The target, a GIY-YIG domain-containing protein from Prevotellaceae: MIQVFANMKRPVGLRRIILQQNQQTANMKKNCWVYILKNKTGEFIIGFSLDMDKKFTEISTRKEKLYYLRPFEEPFDGLAHKHLLDSLSQETISFLVQRNREQTEIYKEVFQKTQ

The starting binder, a nanobody: QVQLQESGGGLVQAGGSLRLSCTTSGRTSSIYVISWFRQAPGEEREFVGAISVEYDLTDYADSVKGRFTISRDNAKNTFYLQMNSLKTEDTAVYYCAAQRGYRGRQPEEYDYWGQGTQVTVSS

Computed backbone of the complex, before any changes:
């Protein structure tokens, strides 16, 4: 809802911006994604998805909190990133999540629906 | 401890096909990536391709894209390299290798190696 209002402020320029953003969003959805959730005991869990649009819907349906998102064009680069994060302490992951909070909220807009 | 054993090498004419097998045994639950490498006489080991065990994601060296395919038979803990449209420059000893996690394509990143199987492509 709020994103729709932000996108409709200027009729002609807004249509061009919306089309460009929709193409960029579609391209971003083709990426693979590394993401972070928490389990029931409060531990960060690192995930990897080739279909983040589907994964985001599952996360939202289960009312889980998404703490981190990072896209990769090359899937094996994403896999390497996931395994690097798997090797880090929970404290280091918490610091990473905090430092990336703004960027993660921006990436969530790729998958959020306005309806 | 993980053990890898290649098989299926041999002599084949250019344009032909050959399928290599890599059988894994031991504590294989810790293995995330299986890759094929090859080494021609006087050359360094060259990355051929990789498969992610959990995601069945594959990646290939440019020199073999479209000709080689990596697959897995979960029932036998066996990985295959299907080689089609073979060229004389594909002649090499082929190795399978395994990585706990994935850090890249370089041979030093791989924890376990098979003994190798010879593939010879004649003109």
């Amino acid at each position: 809802m709020i994103q729709v209002f932000a996108n409709m402020k200027r009729p002609v320029g807004l249509r061009r911006i919306i089309l460009q953003q929709n193409q960029q969003t579609a391209n971003m959805k083709k990426n693979c994604w590394v993401y972070i959730l928490k389990n029931k005991t409060g531990e960060f869990i690192i995930g990897f998805s080739l279909d983040m649009d589907k994964k985001f819907t599952e996360i939202s349906t289960r009312k889980e909190k998404l703490y981190y998102l990072r896209p990769f064009e090359e899937p094996f680069d994403g896999l390497a990133h996931k395994h690097l994060l798997d090797s880090l302490s929970q404290e280091t992951i918490s610091f990473l999540v905090q430092r990336n909070r703004e960027q993660t909220e921006i990436y969530k807009e790729v998958f959020q629906k306005t309806q | 401890q993980v053990q890898l054993q290649e098989s299926g090498g041999g002599l084949v004419q250019a344009g032909g096909s050959l399928r290599l097998s890599c059988t894994t045994s031991g504590r294989t639950s810790s293995i995330y990536v299986i890759s094929w490498f090859r080494q021609a006489p006087g050359e360094e080991r060259e990355f051929v391709g990789a498969i992610s065990v959990e995601y069945d994601l594959t990646d290939y060296a440019d020199s073999v894209k479209g000709r080689f395919t990596i697959s897995r038979d979960n029932a036998k803990n066996t990985f295959y390299l299907q080689m089609n449209s073979l060229k004389t420059e594909d002649t090499a000893v082929y190795y399978c290798a395994a990585q706990r996690g994935y850090r890249g394509r370089q041979p030093e990143e791989y924890d376990y190696w098979g003994q190798g199987t010879q593939v010879t492509v004649s003109s």

The site was a largely hydrophobic patch on the target, made of helical residues P75, F76, L79, A80, K82, H83 and D86, strand residue F48 and loop residue L50. The nanobody met it with V33 in CDR1, with A50, Y55, L57 and D59 in CDR2, and with Y102 in CDR3. Numbering runs sequentially along each chain and follows no antibody scheme. All structures and outcomes here were computed, with each design judged at its predicted interface, and none was measured. Each mutant was built on and compared with the baseline, the best design up to that point.

The first mutant, Y55->E, changed a CDR2 tyrosine that lay against the target's F48 and L79. It was predicted to bind about as well as the baseline, and the change was not kept. The glutamate still touched F48 but not L79, while the backbone of binder Y102 gained a hydrogen bond to target H83. That bond may have offset the lost packing.

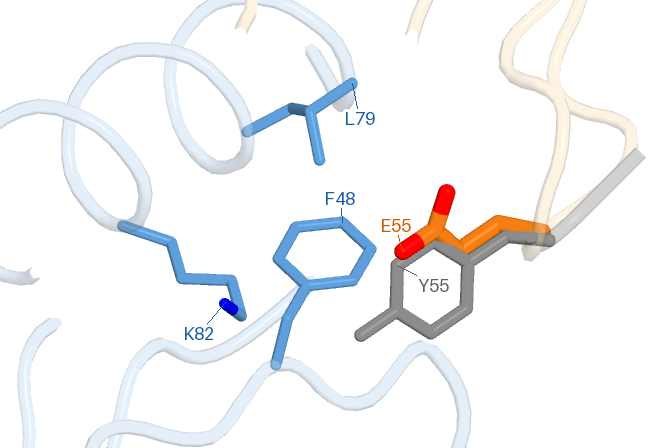
Y55->E beside target F48, L79 and K82, with the old side chain in gray, the new one in orange and target residues in blue. Throughout, dashed lines are the polar contacts of just the one model drawn; the text goes by what most predictions agree on, which may be fewer bonds.

L57->G removed the side chain of a CDR2 leucine nestled among target F48, L50, P75 and F76. Predicted binding was worse, and the nanobody could not be placed reliably on the target. Glycine probably left this hydrophobic surface uncovered, and it may also have loosened the loop.

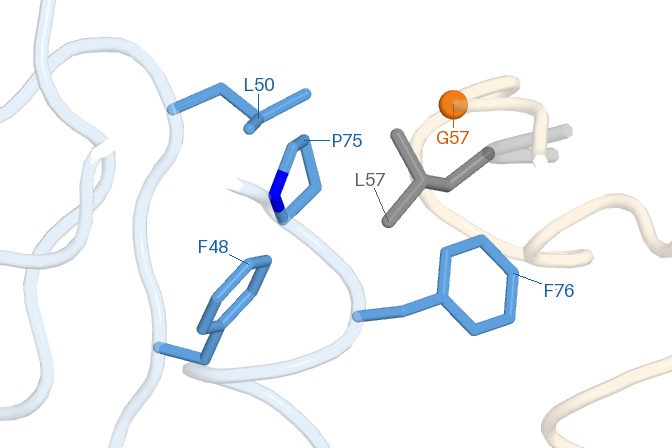
L57->G with target F48, L50, P75 and F76.

Further along CDR2, D59->G replaced an aspartate that rested on target F76. The mutant was predicted to bind neither better nor worse, so the baseline stood. The glycine only grazed F76, and binder L57 lost its contact with that ring, but binder S52 now met F76 and binder Y102 reached target H83. The aspartate seemed dispensable, perhaps because other contacts could shift to compensate.

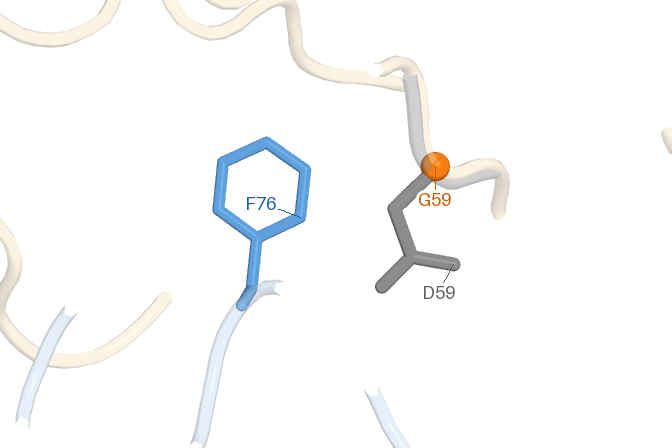
D59->G near target F76, with the old binder laid onto the new pose.

In CDR3, Y102->D put an aspartate in place of the tyrosine covering target F76, L79 and A80. This mutant was predicted to bind far worse, and no dependable model of the complex emerged. A short, charged side chain is costly to bury and was probably a poor substitute for a broad ring on this nonpolar face of the helix.

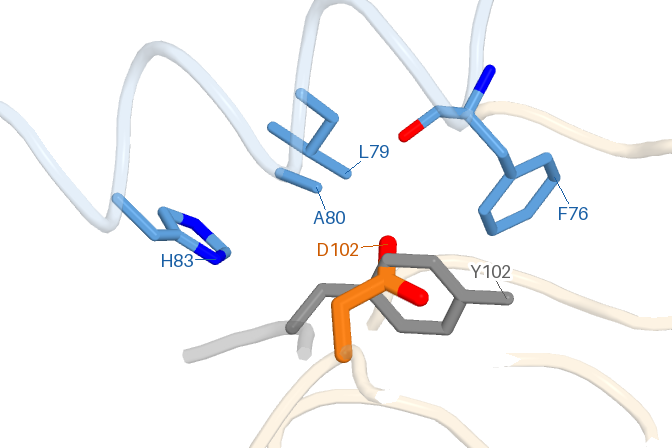
Y102->D with target F76, L79, A80 and H83.

S52->I enlarged a CDR2 serine that only brushed target F76 and L79. The prediction was for far worse binding, with the nanobody's position left uncertain. Light contact need not mean spare room: the branched isoleucine may have crowded the target helix or the neighboring binder residues.

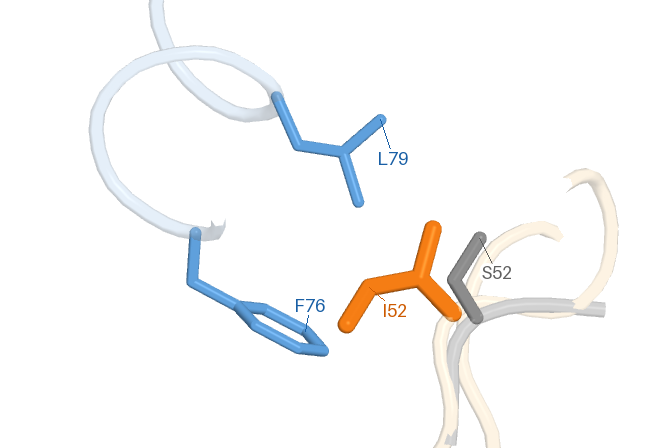
S52->I near target F76 and L79, with the mutant laid onto the earlier design's pose.

Y55->R exchanged the tyrosine on target F48 and L79 for a long, positively charged side chain. It was predicted to bind far worse, and its docking was unresolved. Since glutamate had been tolerated here, loss of the ring alone was an unlikely explanation. Repulsion from the nearby target K82 could account for the difference between the two charges.

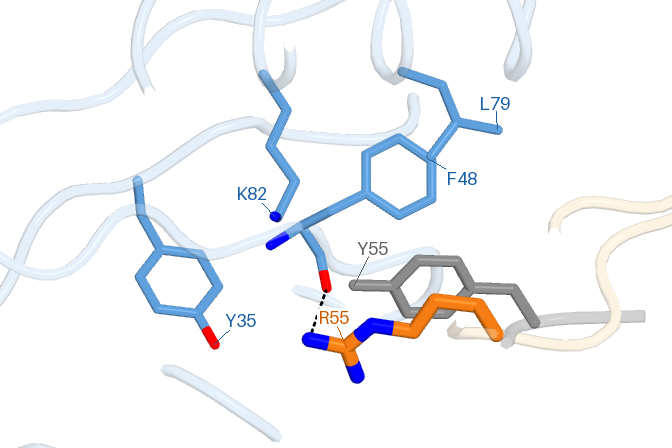
Y55->R with target Y35, F48, L79 and K82.

With Y55->T, the same tyrosine over target F48 and L79 became small and neutral. Binding was predicted to be worse, and there was no trustworthy pose to inspect. Threonine may have been too short to reach F48 as tyrosine and glutamate did, while escaping the charge penalty suspected for arginine.

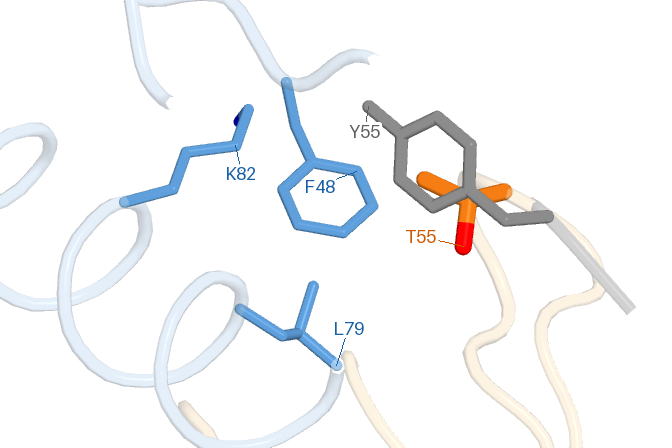
Y55->T with target F48, L79 and K82.

L57->D placed a carboxylate where leucine had contacted target F48, L50, P75 and F76. The mutant was predicted to bind far worse and found no convincing position on the target. Aspartate resembles leucine in outline, yet it fared worse than glycine, suggesting that a charge in this greasy spot cost more than an empty space.

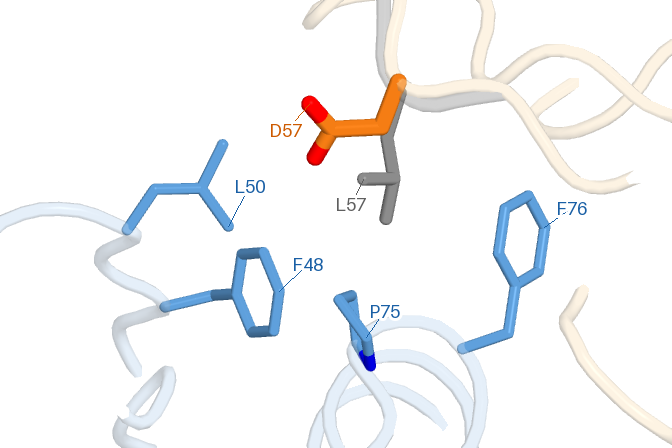
L57->D among target F48, L50, P75 and F76, with the mutant laid onto the earlier design's pose.

In CDR1, Y32->W enlarged an aromatic residue that made only glancing contact with target H83. This mutant was predicted to bind better and became the baseline. The tryptophan had no consistent contact with the target in this model, so the contacts did not explain the gain.

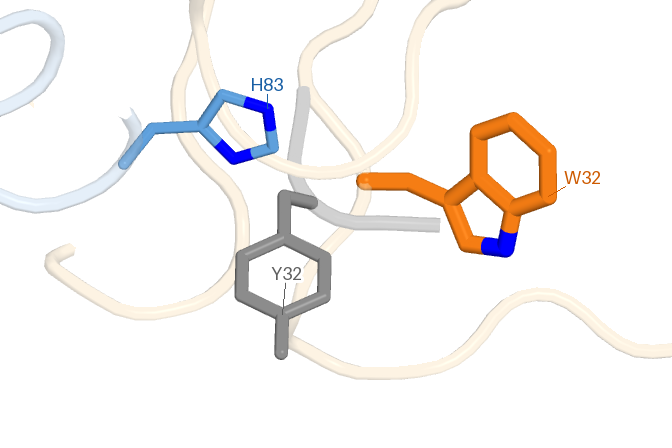
Y32->W near target H83.

With W32 in place, Y102->R replaced the CDR3 tyrosine that lay across target F76, L79 and A80. Predicted binding was worse. The arginine touched target L84 instead, binder W32 took over F76, L79 and A80, and binder L57 lost target L50. As with aspartate, a charged residue seemed unable to do the tyrosine's job, although the tryptophan may have partly covered for it.

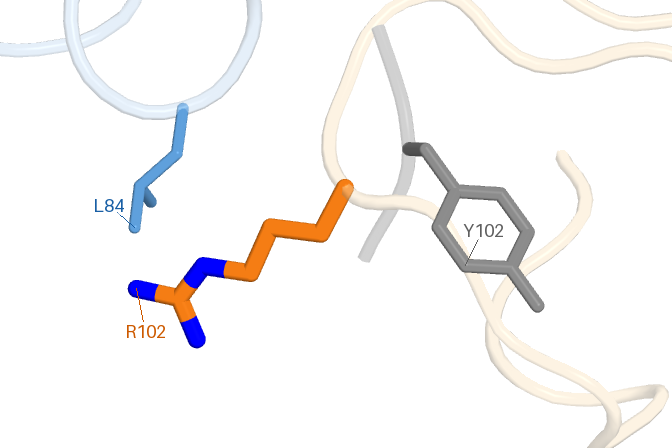
Y102->R with target L84, the old binder laid onto the new pose.

S52->E brought length and negative charge to the CDR2 serine at the fringe of target F76 and L79. It was predicted to bind far worse, and the complex could not be modelled with confidence. Both a hydrophobic and a charged replacement had now fared badly, which pointed to a need for small size, or for the serine hydroxyl itself.

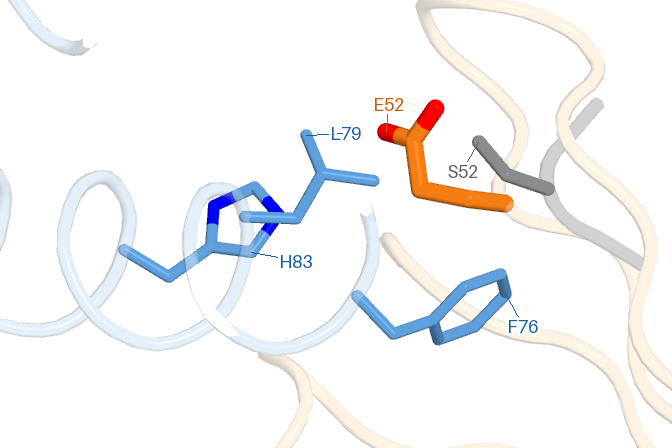
S52->E with target F76, L79 and H83.

L57->M substituted a longer, unbranched hydrophobic side chain for the leucine against target F48, L50, P75 and F76. The mutant was predicted to bind far better, and M57 joined W32 in the baseline. Methionine kept all of the leucine's partners and added target L79. Its reach and flexibility probably let it fill the nonpolar surface between strand and helix more completely.

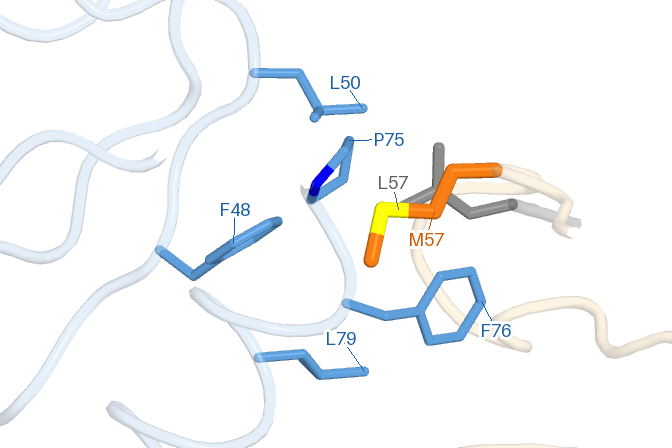
L57->M with target F48, L50, P75, F76 and L79.

M57->F then put an aromatic ring where methionine touched target F48, L50, P75, F76 and L79. Binding was predicted to be better again, giving a baseline with W32 and F57. Phenylalanine met the same target residues, while binder Y55 gained target L50 and binder S52 lost a contact it had been making with F76. A larger, more rigid side chain may have fitted more snugly among the target's own rings and proline.

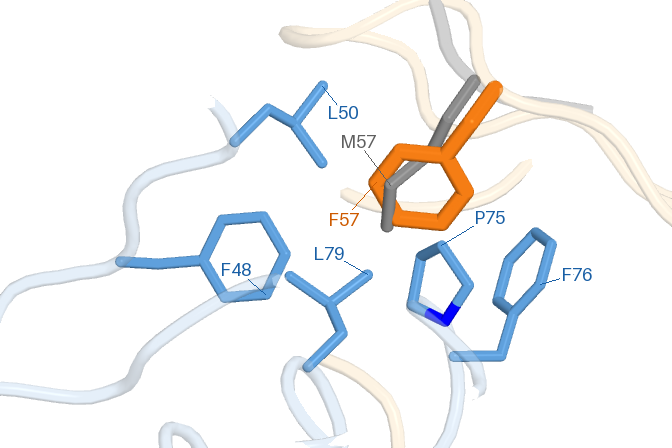
M57->F with target F48, L50, P75, F76 and L79.

W32->K changed the CDR1 tryptophan, which in this baseline lay against target L79, K82 and H83. The mutant was predicted to bind far worse. Lysine found no lasting partner, binder Y55 shifted from target L50 to L79, binder F57 lost target F76, and binder R103 lost target H83. Removing the broad ring probably unsettled the wider interface, and a positive charge near target K82 may have added to the cost.

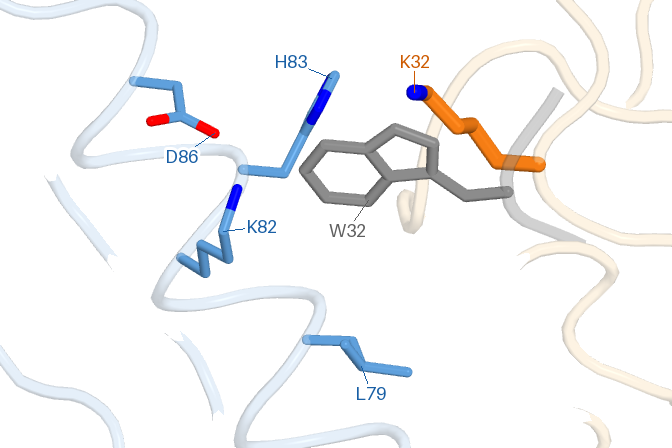
W32->K with target L79, K82, H83 and D86.

Next door in CDR1, V33->M lengthened a valine that sat against target F76. Far worse binding was predicted, with no well-defined placement of the nanobody. Methionine had helped at position 57, but here the compact valine probably already filled the space available beside F76.

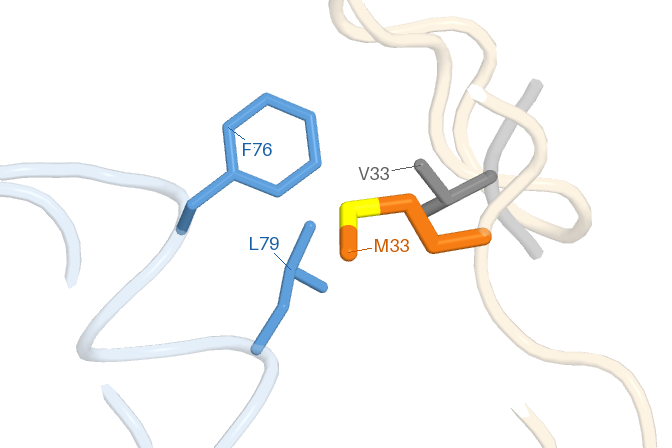
V33->M with target F76 and L79.

W32->N set a small, neutral amide in place of the tryptophan on target L79, K82 and H83. This mutant was predicted to bind far worse, and the asparagine made no stable target contact. Binder Y55 again traded target L50 for L79, and binder R103 lost H83. New contacts from binder S52 to target F76 and from binder Y102 to H83 did not make up the difference. Because asparagine is uncharged, loss of the large aromatic surface was the likeliest cause shared with the lysine mutant.

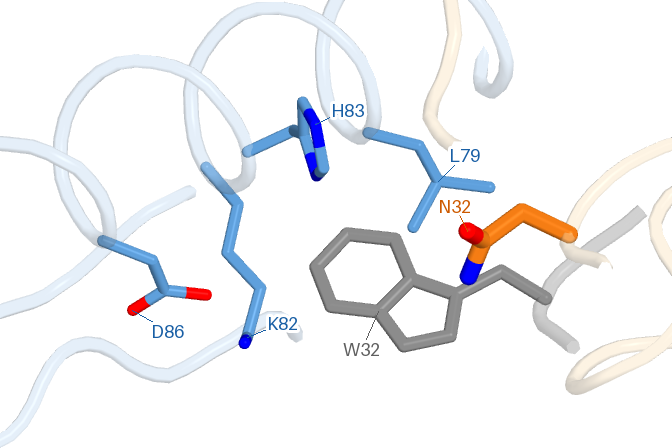
W32->N with target L79, K82, H83 and D86.

I51->F introduced a ring at a CDR2 isoleucine that scarcely reached target F76. The prediction was for far worse binding. Phenylalanine likewise only skimmed F76, and although binder S52 gained F76 and binder Y55 gained L79, binder W32 came away from target L79, K82 and H83. This position usually faces into the nanobody fold, so the extra bulk may have displaced the loops from behind.

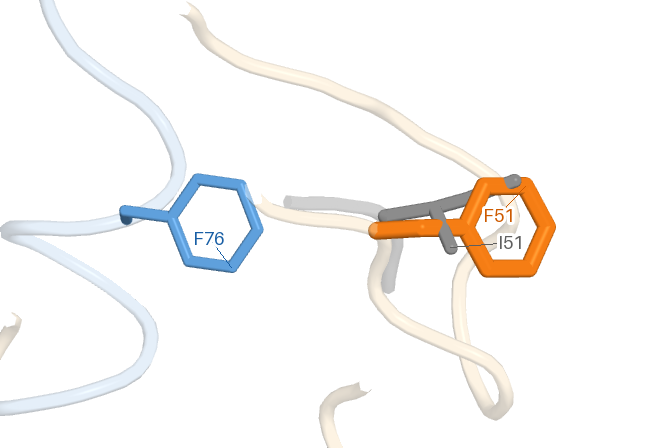
I51->F near target F76.

The best design overall carried Y32->W/L57->F and was predicted to bind far better than the start: QVQLQESGGGLVQAGGSLRLSCTTSGRTSSIWVISWFRQAPGEEREFVGAISVEYDFTDYADSVKGRFTISRDNAKNTFYLQMNSLKTEDTAVYYCAAQRGYRGRQPEEYDYWGQGTQVTVSS

Its interface was modelled with confidence. Binder F57 covered target F48, L50, P75, F76 and L79, while binder Y55 lay against F48 and L50 and hydrogen-bonded to the F48 backbone. Binder V33, A50 and D59 gathered around target F76, and binder Y102 spanned F76, L79 and A80. Further along the helix, binder W32 met target L79, K82 and H83, with binder R103 also touching H83.

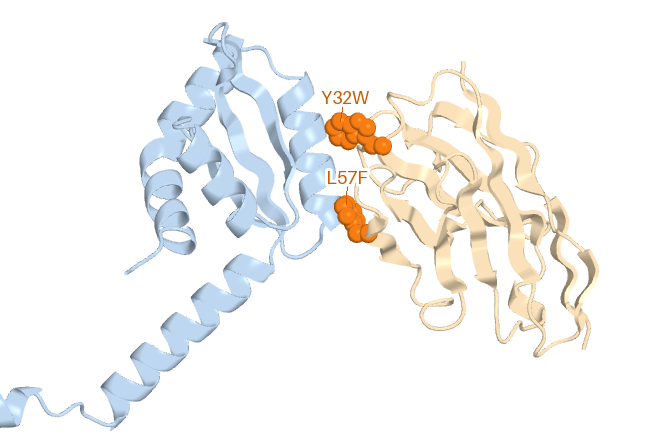
The whole final complex, with the target in pale blue, the binder in pale orange and the side chains from Y32->W/L57->F as orange spheres.

Against this target, the predictions favored broad hydrophobic contact carried by binder positions 57, 32 and 102. Position 57 needed a large nonpolar side chain for the patch around target F48 and F76, with phenylalanine ahead of methionine and methionine well ahead of leucine. Position 32 did best with tryptophan beside target L79, K82 and H83, and position 102 with tyrosine on the helix's nonpolar face. Position 55 accepted tyrosine or glutamate, and position 59 aspartate or glycine, at least in the starting design.

The predictions disfavored charged or small residues at the three main positions, and arginine or threonine at 55. They also disfavored added bulk at binder V33, I51 and S52, where the existing side chains seemed to leave target F76 the room it needed and to keep the larger binder residues in position.